# Designing an antibody Fv against a phage Cro protein

The target is Cro, a DNA-binding transcriptional regulator from an uncultured Caudovirales phage.

Target sequence: MQMEKSTAIRLAGSQTKLAAILGISQAAIAQWGEDVPMMRIYQLKSLKPKWFKNQEKKSLPPLTMAQ

Starting Fv: VH: QVQLVQSGAEVKKPGSSVKVSCKASGGTFSRQIIGWVRQAPGQGLEWVGSVIAIYNTANYARKFQGRVTITADKSSNIAYMELTSLRFEDTAVYYCARLMIYLTSSGTLNLGTVFDVWGQGTTVTVSS VL: QSALTQPPSASGSPGQSVTISCTGTYNDVRNIDYVSWYQQHAGKVPKLMIFEVSKRLSGVPDRFSGSKSGNTASLTVSGLQAEDEADYYCSSFDEVTSAAVFGGGTKLTVL

Here is the predicted structure of the unmutated complex.
């Protein structure tokens, strides 16, 4: 699965909002190339499944939180 | 509690291949990301690669690309690392480890950048 | 390319404080805000101690603390005890490649 960085920023509303959704810094996002990195796509599919509604629907369970 | 148990020690000749297994128990394997980290004798820790178990999708350190394959078998809860064209400098302890998922200070779930559960290690010795 | 630099050794007497540094080659590439610290006793597996610079994993004594300044993260061990003698590794995450990076390690000796 691939997603452009610009698409993710647009869906979030801003780079700052995308950073908040992912729990990372704006600086980390600024370092990305044109695409969202592999691990962040996996994270987004879990956190924002509706952002992927135009693809094959695949229900993912919530991420298990470490305690 | 998740536990990671690895296959036993291996002695291999240069030019051959090794496949190390890492069985996860006590948790939901398909939701885990399993990394592989090696440590040569007297040396530091070196990341080899990781696999997202649900997608069987891996990424590798550039140094190992072309020689390493990391996979996950969800039906058995086992991750594998296979290293080919072995060299003397591949002699090391190979660890598998789980990537931690945690709640950030802002209250979101993060796929962390750290390994919180480690296997016991598998010693691979490359000797002629 | 980018690396995490640690001193190869550090030492202190029981009861003293010791600080181990971890300096990134590219602060924005290595994202120093995500530095973690692992402890490894001789012959044992690594153990995660601190993540996100300063957060202690549950069960880690509060005499272990992490901080950062500029391009350098630091692990401070206060009230040094004999069992603190171990190798310590910093680690970070490359956001672009989704790769973990480890420092070279610091051997802490308790005198």
């Amino acid at each position: 699965m691939q997603m452009e960085k610009s698409t993710a920023i647009r869906l979030a509303g801003s780079q700052t909002k995308l950073a908040a959704i992912l729990g990372i810094s704006q600086a980390a996002i600024a370092q990305w190339g044109e695409d969202v990195p592999m691990m962040r796509i996996y994270q987004l599919k879990s956190l924002k499944p509706k952002w992927f509604k135009n693809q094959e629907k695949k229900s993912l369970p919530p991420l298990t939180m470490a305690q | 509690q998740v536990q990671l148990v690895q296959s036993g020690a291996e002695v291999k000749k240069p030019g051959s291949s090794v496949k190390v297994s890492c069985k996860a128990s006590g948790g939901t394997f398909s939701r885990q990301i399993i990394g592989w980290v090696r440590q040569a004798p007297g040396q530091g820790l070196e990341w080899v690669g990781s696999v997202i178990a649900i997608y069987n999708t891996a990424n590798y350190a550039r140094k190992f690309q072309g020689r390493v394959t990391i996979t996950a078998d969800k039906s058995s809860n086992i991750a594998y690392m296979e290293l080919t064209s072995l060299r003397f400098e591949d002699t090391a302890v190979y660890y598998c480890a789980r990537l931690m998922i945690y709640l950030t200070s802002s209250g979101t779930l993060n796929l962390g950048t750290v390994f919180d559960v480690w296997g016991q290690g598998t010693t691979v010795t490359v000797s002629s | 390319q980018s690396a995490l630099t640690q001193p190869p050794s550090a030492s202190g007497s029981p009861g003293q404080s010791v600080t181990i540094s971890c300096t990134g080659t590219y602060n924005d590439v290595r994202n120093i805000d995500y530095v973690s610290w692992y402890q490894q006793h001789a012959g044992k597996v690594p153990k995660l101690m601190i993540f996100e610079v300063s957060k202690r994993l549950s069960g880690v004594p509060d005499r272990f603390s992490g901080s950062k300044s500029g391009n350098t993260a630091s692990l401070t061990v206060s009230g040094l005890q004999a069992e603190d003698e171990a190798d310590y590794y910093c680690s970070s995450f490359d956001e672009v490649t989704s790769a973990a990076v480890f420092g070279g390690g610091t051997k802490l000796t308790v005198l």

Numbering is sequential along each chain. Binder residues are labelled VH or VL, and unlabelled residues belong to the target.

The site includes the stretch from I21 to W32, a helical segment from M38 to L47, and a loop near the C terminus containing P61, L63 and M65. All structures and outcomes here come from computer predictions assessed at the interface, and none is measured. The starting Fv is the first running best.

## 1. VL position 98

Here S to K at position 98 in VL lowers predicted binding. The serine, in CDR-L3, rests against M39 and hydrogen-bonds to its backbone. The variant cannot be placed reliably, but a long, positive lysine plausibly fits poorly so close to R40.

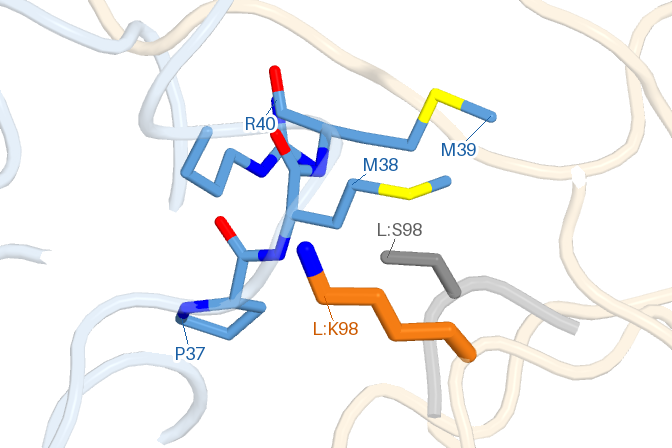
VL S to K at position 98 is overlaid on the earlier pose near M39 and R40, with the old side chain gray, the new one orange and target residues blue. In every panel, a dashed line is a polar contact in that particular model; the text counts only contacts that most of the models share.

## 2. VH position 104

With T to L at position 104 in VH, the modelled interaction roughly keeps the strength of the running best. The threonine, in CDR-H3, only grazes G23, so there may be little to lose. The leucine variant's pose is uncertain, and the mutation is not kept.

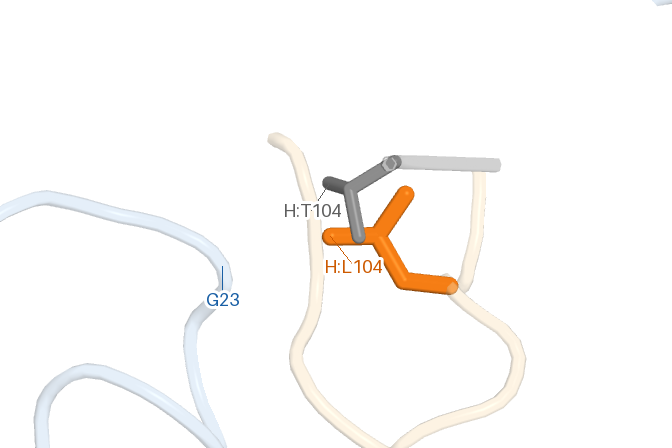
VH T to L at position 104 is overlaid on the earlier pose beside G23.

## 3. VH position 111

Mutating L to V at position 111 in VH yields a binder predicted to grip the target more firmly. The leucine, in CDR-H3, touches M39, Y42, Q43 and L63, while the shorter valine retains only Q43.

Elsewhere, VH T108 gains a hydrogen bond to the I21 backbone, VH L109 reaches L47, and VH T57 meets M38. VL Y34 leaves I24, and VL E95 loses its hydrogen bond to W32. The smaller side chain may let the loop settle more favorably. This variant becomes the running best.

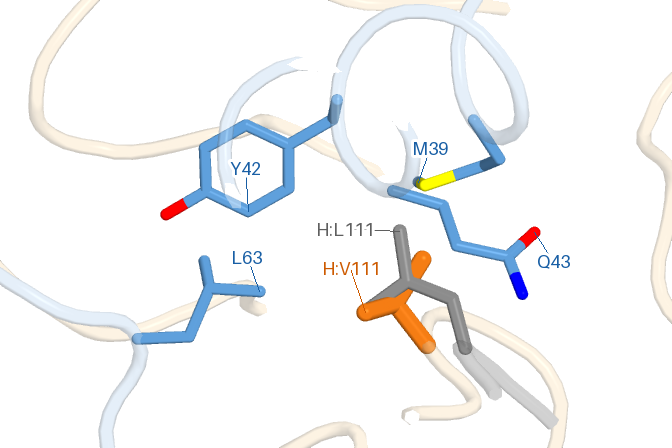
VH L to V at position 111 is shown with M39, Y42, Q43 and L63.

## 4. VH positions 33 and 58

If I to V at position 33 and A to L at position 58 are engineered into VH, the target is expected to find a much looser partner. The isoleucine, in CDR-H1, lies against M39 and Y42, and the alanine, in CDR-H2, skims M38. Lost packing or added bulk could be responsible, but no dependable pose emerges and the mutations are not separated.

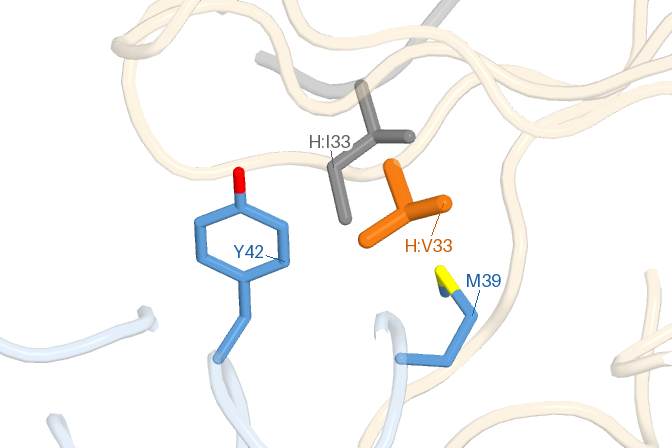
VH I to V at position 33 is shown with M39 and Y42.

## 5. VH positions 50 and 112

For S to K at position 50 and G to N at position 112, both in VH, the computed result is a large loss in binding. Both original residues are small and sit at the edge of M39. Larger polar groups may crowd this hydrophobic spot, though the variant's placement is too uncertain to confirm that.

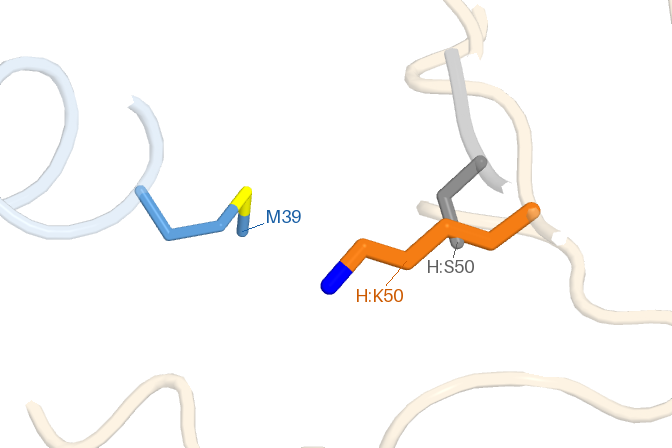
VH S to K at position 50 is shown with M39.

## 6. VH position 33

Here I to Y at position 33 in VH weakens predicted binding. The isoleucine offers a compact hydrophobic surface to M39 and Y42. No trustworthy pose is found for the tyrosine variant, but its broad ring may be too large for that space.

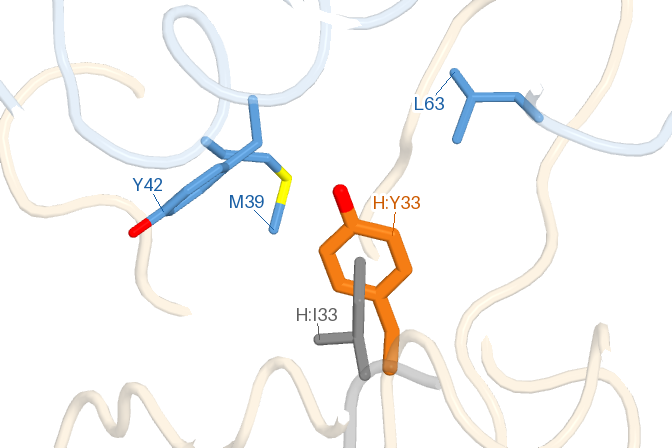
VH I to Y at position 33 is shown with M39, Y42 and L63.

## 7. VH position 59 and VL position 95

With N to I at position 59 in VH and E to L at position 95 in VL, the modelled interaction loses strength. The asparagine contacts M38, while the glutamate lies along I24 and A28 and forms a salt bridge with R40. Leucine cannot pair with that charge, which is a plausible cost, although the pose is unresolved and either mutation could contribute.

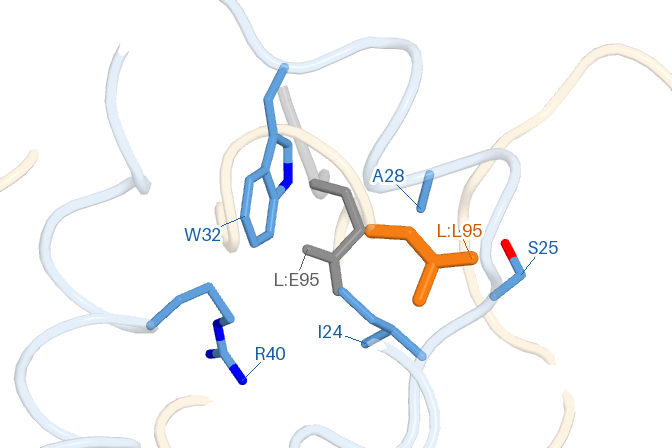
VL E to L at position 95 is shown with I24, A28 and R40.

## 8. VH positions 33 and 108, VL position 32

Combining I to Y at position 33 and T to V at position 108 in VH with I to D at position 32 in VL yields a binder predicted to grip far less firmly. The tyrosine is already unfavorable alone. Valine also lacks the hydroxyl that VH T108 can offer the I21 backbone, while VL I32 has no lasting target contact. With no reliable pose, the further loss cannot be assigned.

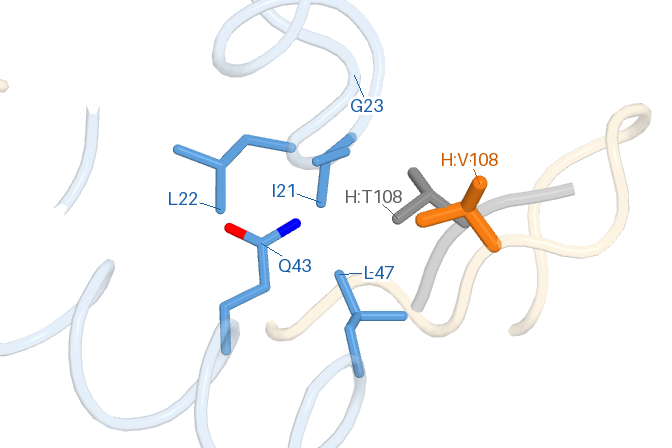
VH T to V at position 108 is shown with I21, L22, G23 and Q43.

## 9. VH positions 33, 52 and 58

If VH receives I to M at position 33, I to Y at position 52 and A to I at position 58, the expected result is a much looser partner. The original isoleucines both meet M39 and Y42, and VH I52 also covers M38, which VH A58 brushes. Longer or bulkier side chains may overfill this patch, but the prediction settles on no clear arrangement.

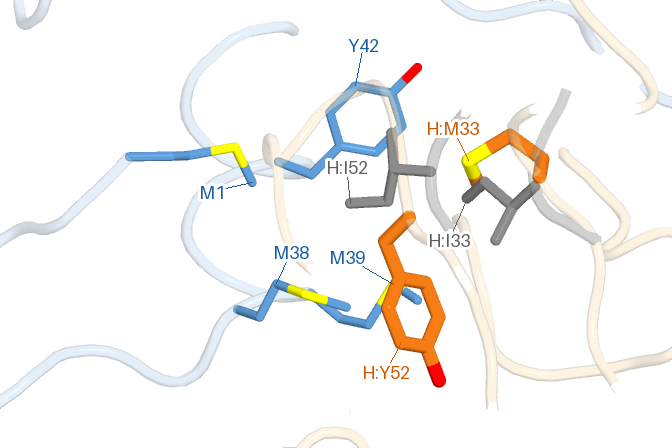
VH I to Y at position 52 and I to M at position 33 are overlaid on the earlier pose near M38, M39 and Y42.

## 10. VH position 103 and VL position 98

For L to Y at position 103 in VH with S to T at position 98 in VL, the computed result is a gain in binding. The leucine rests on M65, whereas the tyrosine only brushes S46, L47 and M65. The threonine keeps the serine's contact with M39 and adds R40, suggesting room for a methyl group where lysine fares poorly.

VL E95 loses its R40 salt bridge but gains a hydrogen bond to the S25 backbone. VL V96 reaches A28 and VH L109 meets Q43, while VL F93 leaves M39 and VH Y55 leaves K45. Neither mutation can be credited alone, and both enter the running best.

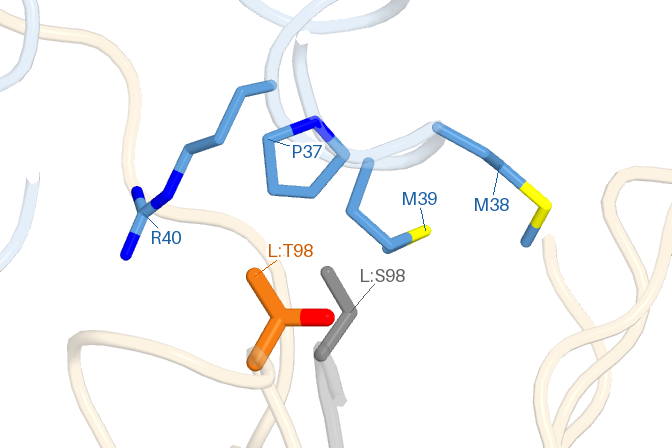
VL S to T at position 98 is shown with M39 and R40.

## 11. VL position 93

Here F to E at position 93 in VL raises predicted binding. The phenylalanine, in CDR-L3, has only glancing contact with I24 and R40. Glutamate forms a salt bridge with R40, and restoring a negative partner to that arginine probably explains the gain.

The VL E95 backbone also gains a hydrogen bond to R40, and VH T108 meets L22, although VH L109 loses its packing against Q43. The mutation is carried forward.

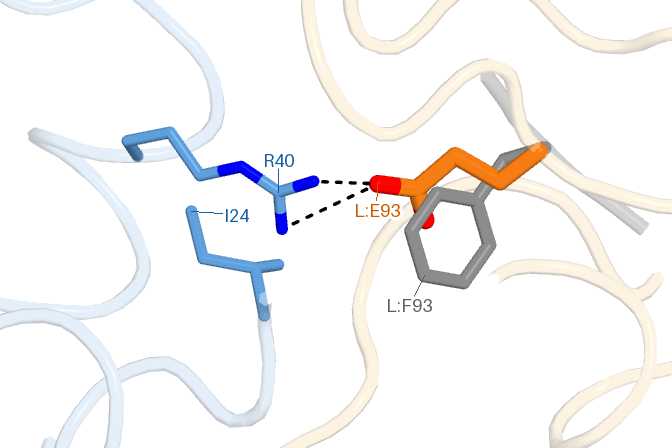
VL F to E at position 93 is shown with I24 and R40.

## 12. VH position 101

With I to L at position 101 in VH, the modelled interaction stays about as strong as that of the running best. This CDR-H3 side chain trades L63 for Y42, and VH T108 gains a hydrogen bond to Q43. One hydrophobic contact seems to substitute for another. The running best keeps isoleucine.

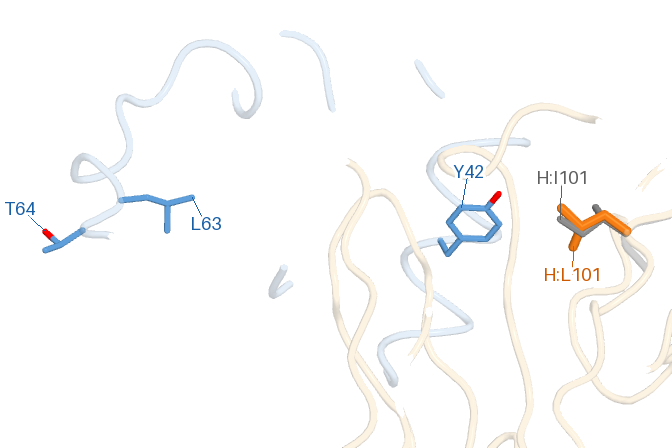
VH I to L at position 101 is shown with Y42 and L63.

## 13. VH position 55

Mutating Y to I at position 55 in VH yields a binder predicted to grip less firmly. The tyrosine, in CDR-H2, spans M1, Y42, K45 and L60 and hydrogen-bonds to K45. Isoleucine reaches only M1, and VH I52 also loses M38. Hydrophobicity alone apparently cannot replace the ring's reach, so tyrosine stays.

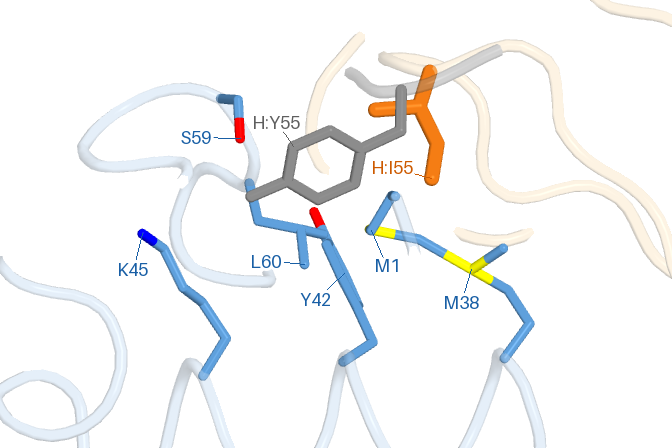
VH Y to I at position 55 is shown with M1, Y42, K45 and L60.

## 14. VH positions 33 and 54, VL position 34

If VH receives I to V at position 33 and I to E at position 54, and VL receives Y to R at position 34, the target is expected to find a tighter partner. VH V33 keeps Y42 but gives up M39. VH I54 lies against P61, whereas the glutamate merely grazes Y42. VL R34, in CDR-L1, preserves the tyrosine's hydrogen bond to the G23 backbone but brings positive charge near R40.

VH T108 gains a hydrogen bond to Q43, and VH Y55 loses its bond to K45. These contacts do not readily explain the gain, and all three mutations enter the running best together. Valine's acceptance here hints that VH position 58 is the problem in trial 4, though the backgrounds differ.

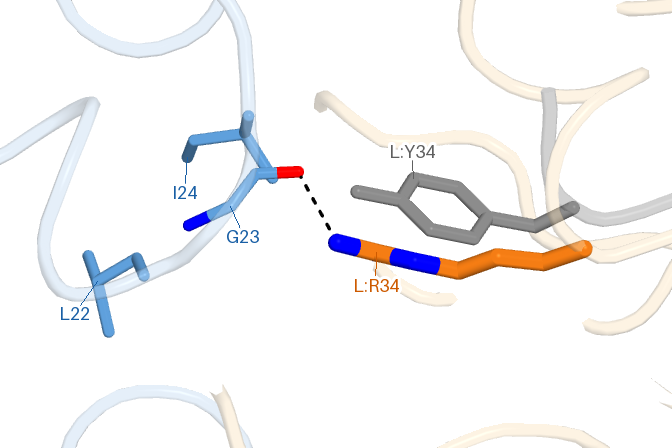
VL Y to R at position 34 is shown with L22, G23 and I24.

## 15. VH positions 55 and 59

For Y to K at position 55 and N to L at position 59, both in VH, the computed result is a loss in binding. The tyrosine touches M1, Y42 and K45, but lysine holds no stable contact. The asparagine sits against M38, while leucine only skims M38 and M39. The loss agrees with trial 13 on the value of the ring, though the leucine may contribute. Neither mutation is kept.

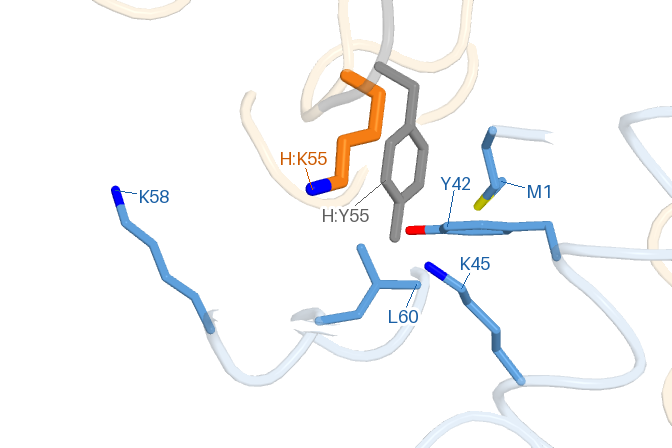
VH Y to K at position 55 is shown with M1, Y42 and K45.

## What this target wants from a binder

The overall best is the design from trial 14, predicted to bind far better than the start, with a confidently modelled interface. It carries V33, E54, Y103 and V111 in VH, and R34, E93 and T98 in VL.

Final Fv: VH: QVQLVQSGAEVKKPGSSVKVSCKASGGTFSRQVIGWVRQAPGQGLEWVGSVIAEYNTANYARKFQGRVTITADKSSNIAYMELTSLRFEDTAVYYCARLMIYYTSSGTLNVGTVFDVWGQGTTVTVSS VL: QSALTQPPSASGSPGQSVTISCTGTYNDVRNIDRVSWYQQHAGKVPKLMIFEVSKRLSGVPDRFSGSKSGNTASLTVSGLQAEDEADYYCSSEDEVTTAAVFGGGTKLTVL

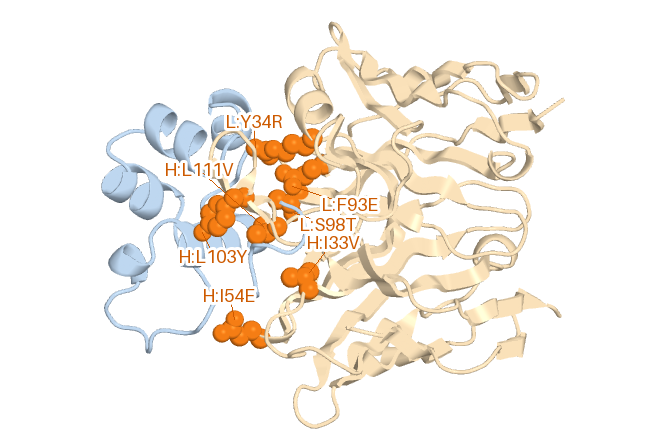
The final complex shows the target in pale blue and the binder in pale orange, with side chains that differ from the start as orange spheres.

The predictions favor compact hydrophobic side chains against M38, M39 and Y42, supplied by VH V33, I52 and V111, with a tyrosine at VH position 55 spanning M1, Y42 and K45. In CDR-H3, VH I101, Y103 and L109 cover L63, and the small, polar VH T108 hydrogen-bonds to Q43 and the I21 backbone.

On the light chain, the predictions favor a negative partner for R40, supplied by VL E93. Beside it, VL E95 hydrogen-bonds to S25, VL V96 lies against A28 and Q31, and the small VL T98 fits against M39 and R40.

They disfavor tyrosine at VH position 33, lysine at VL position 98 and loss of the VH Y55 ring. Added bulk at VH positions 50, 52, 58 and 112, and hydrophobic replacements for VH N59, VH T108 or VL E95, also look risky, although that evidence comes only from combined mutations.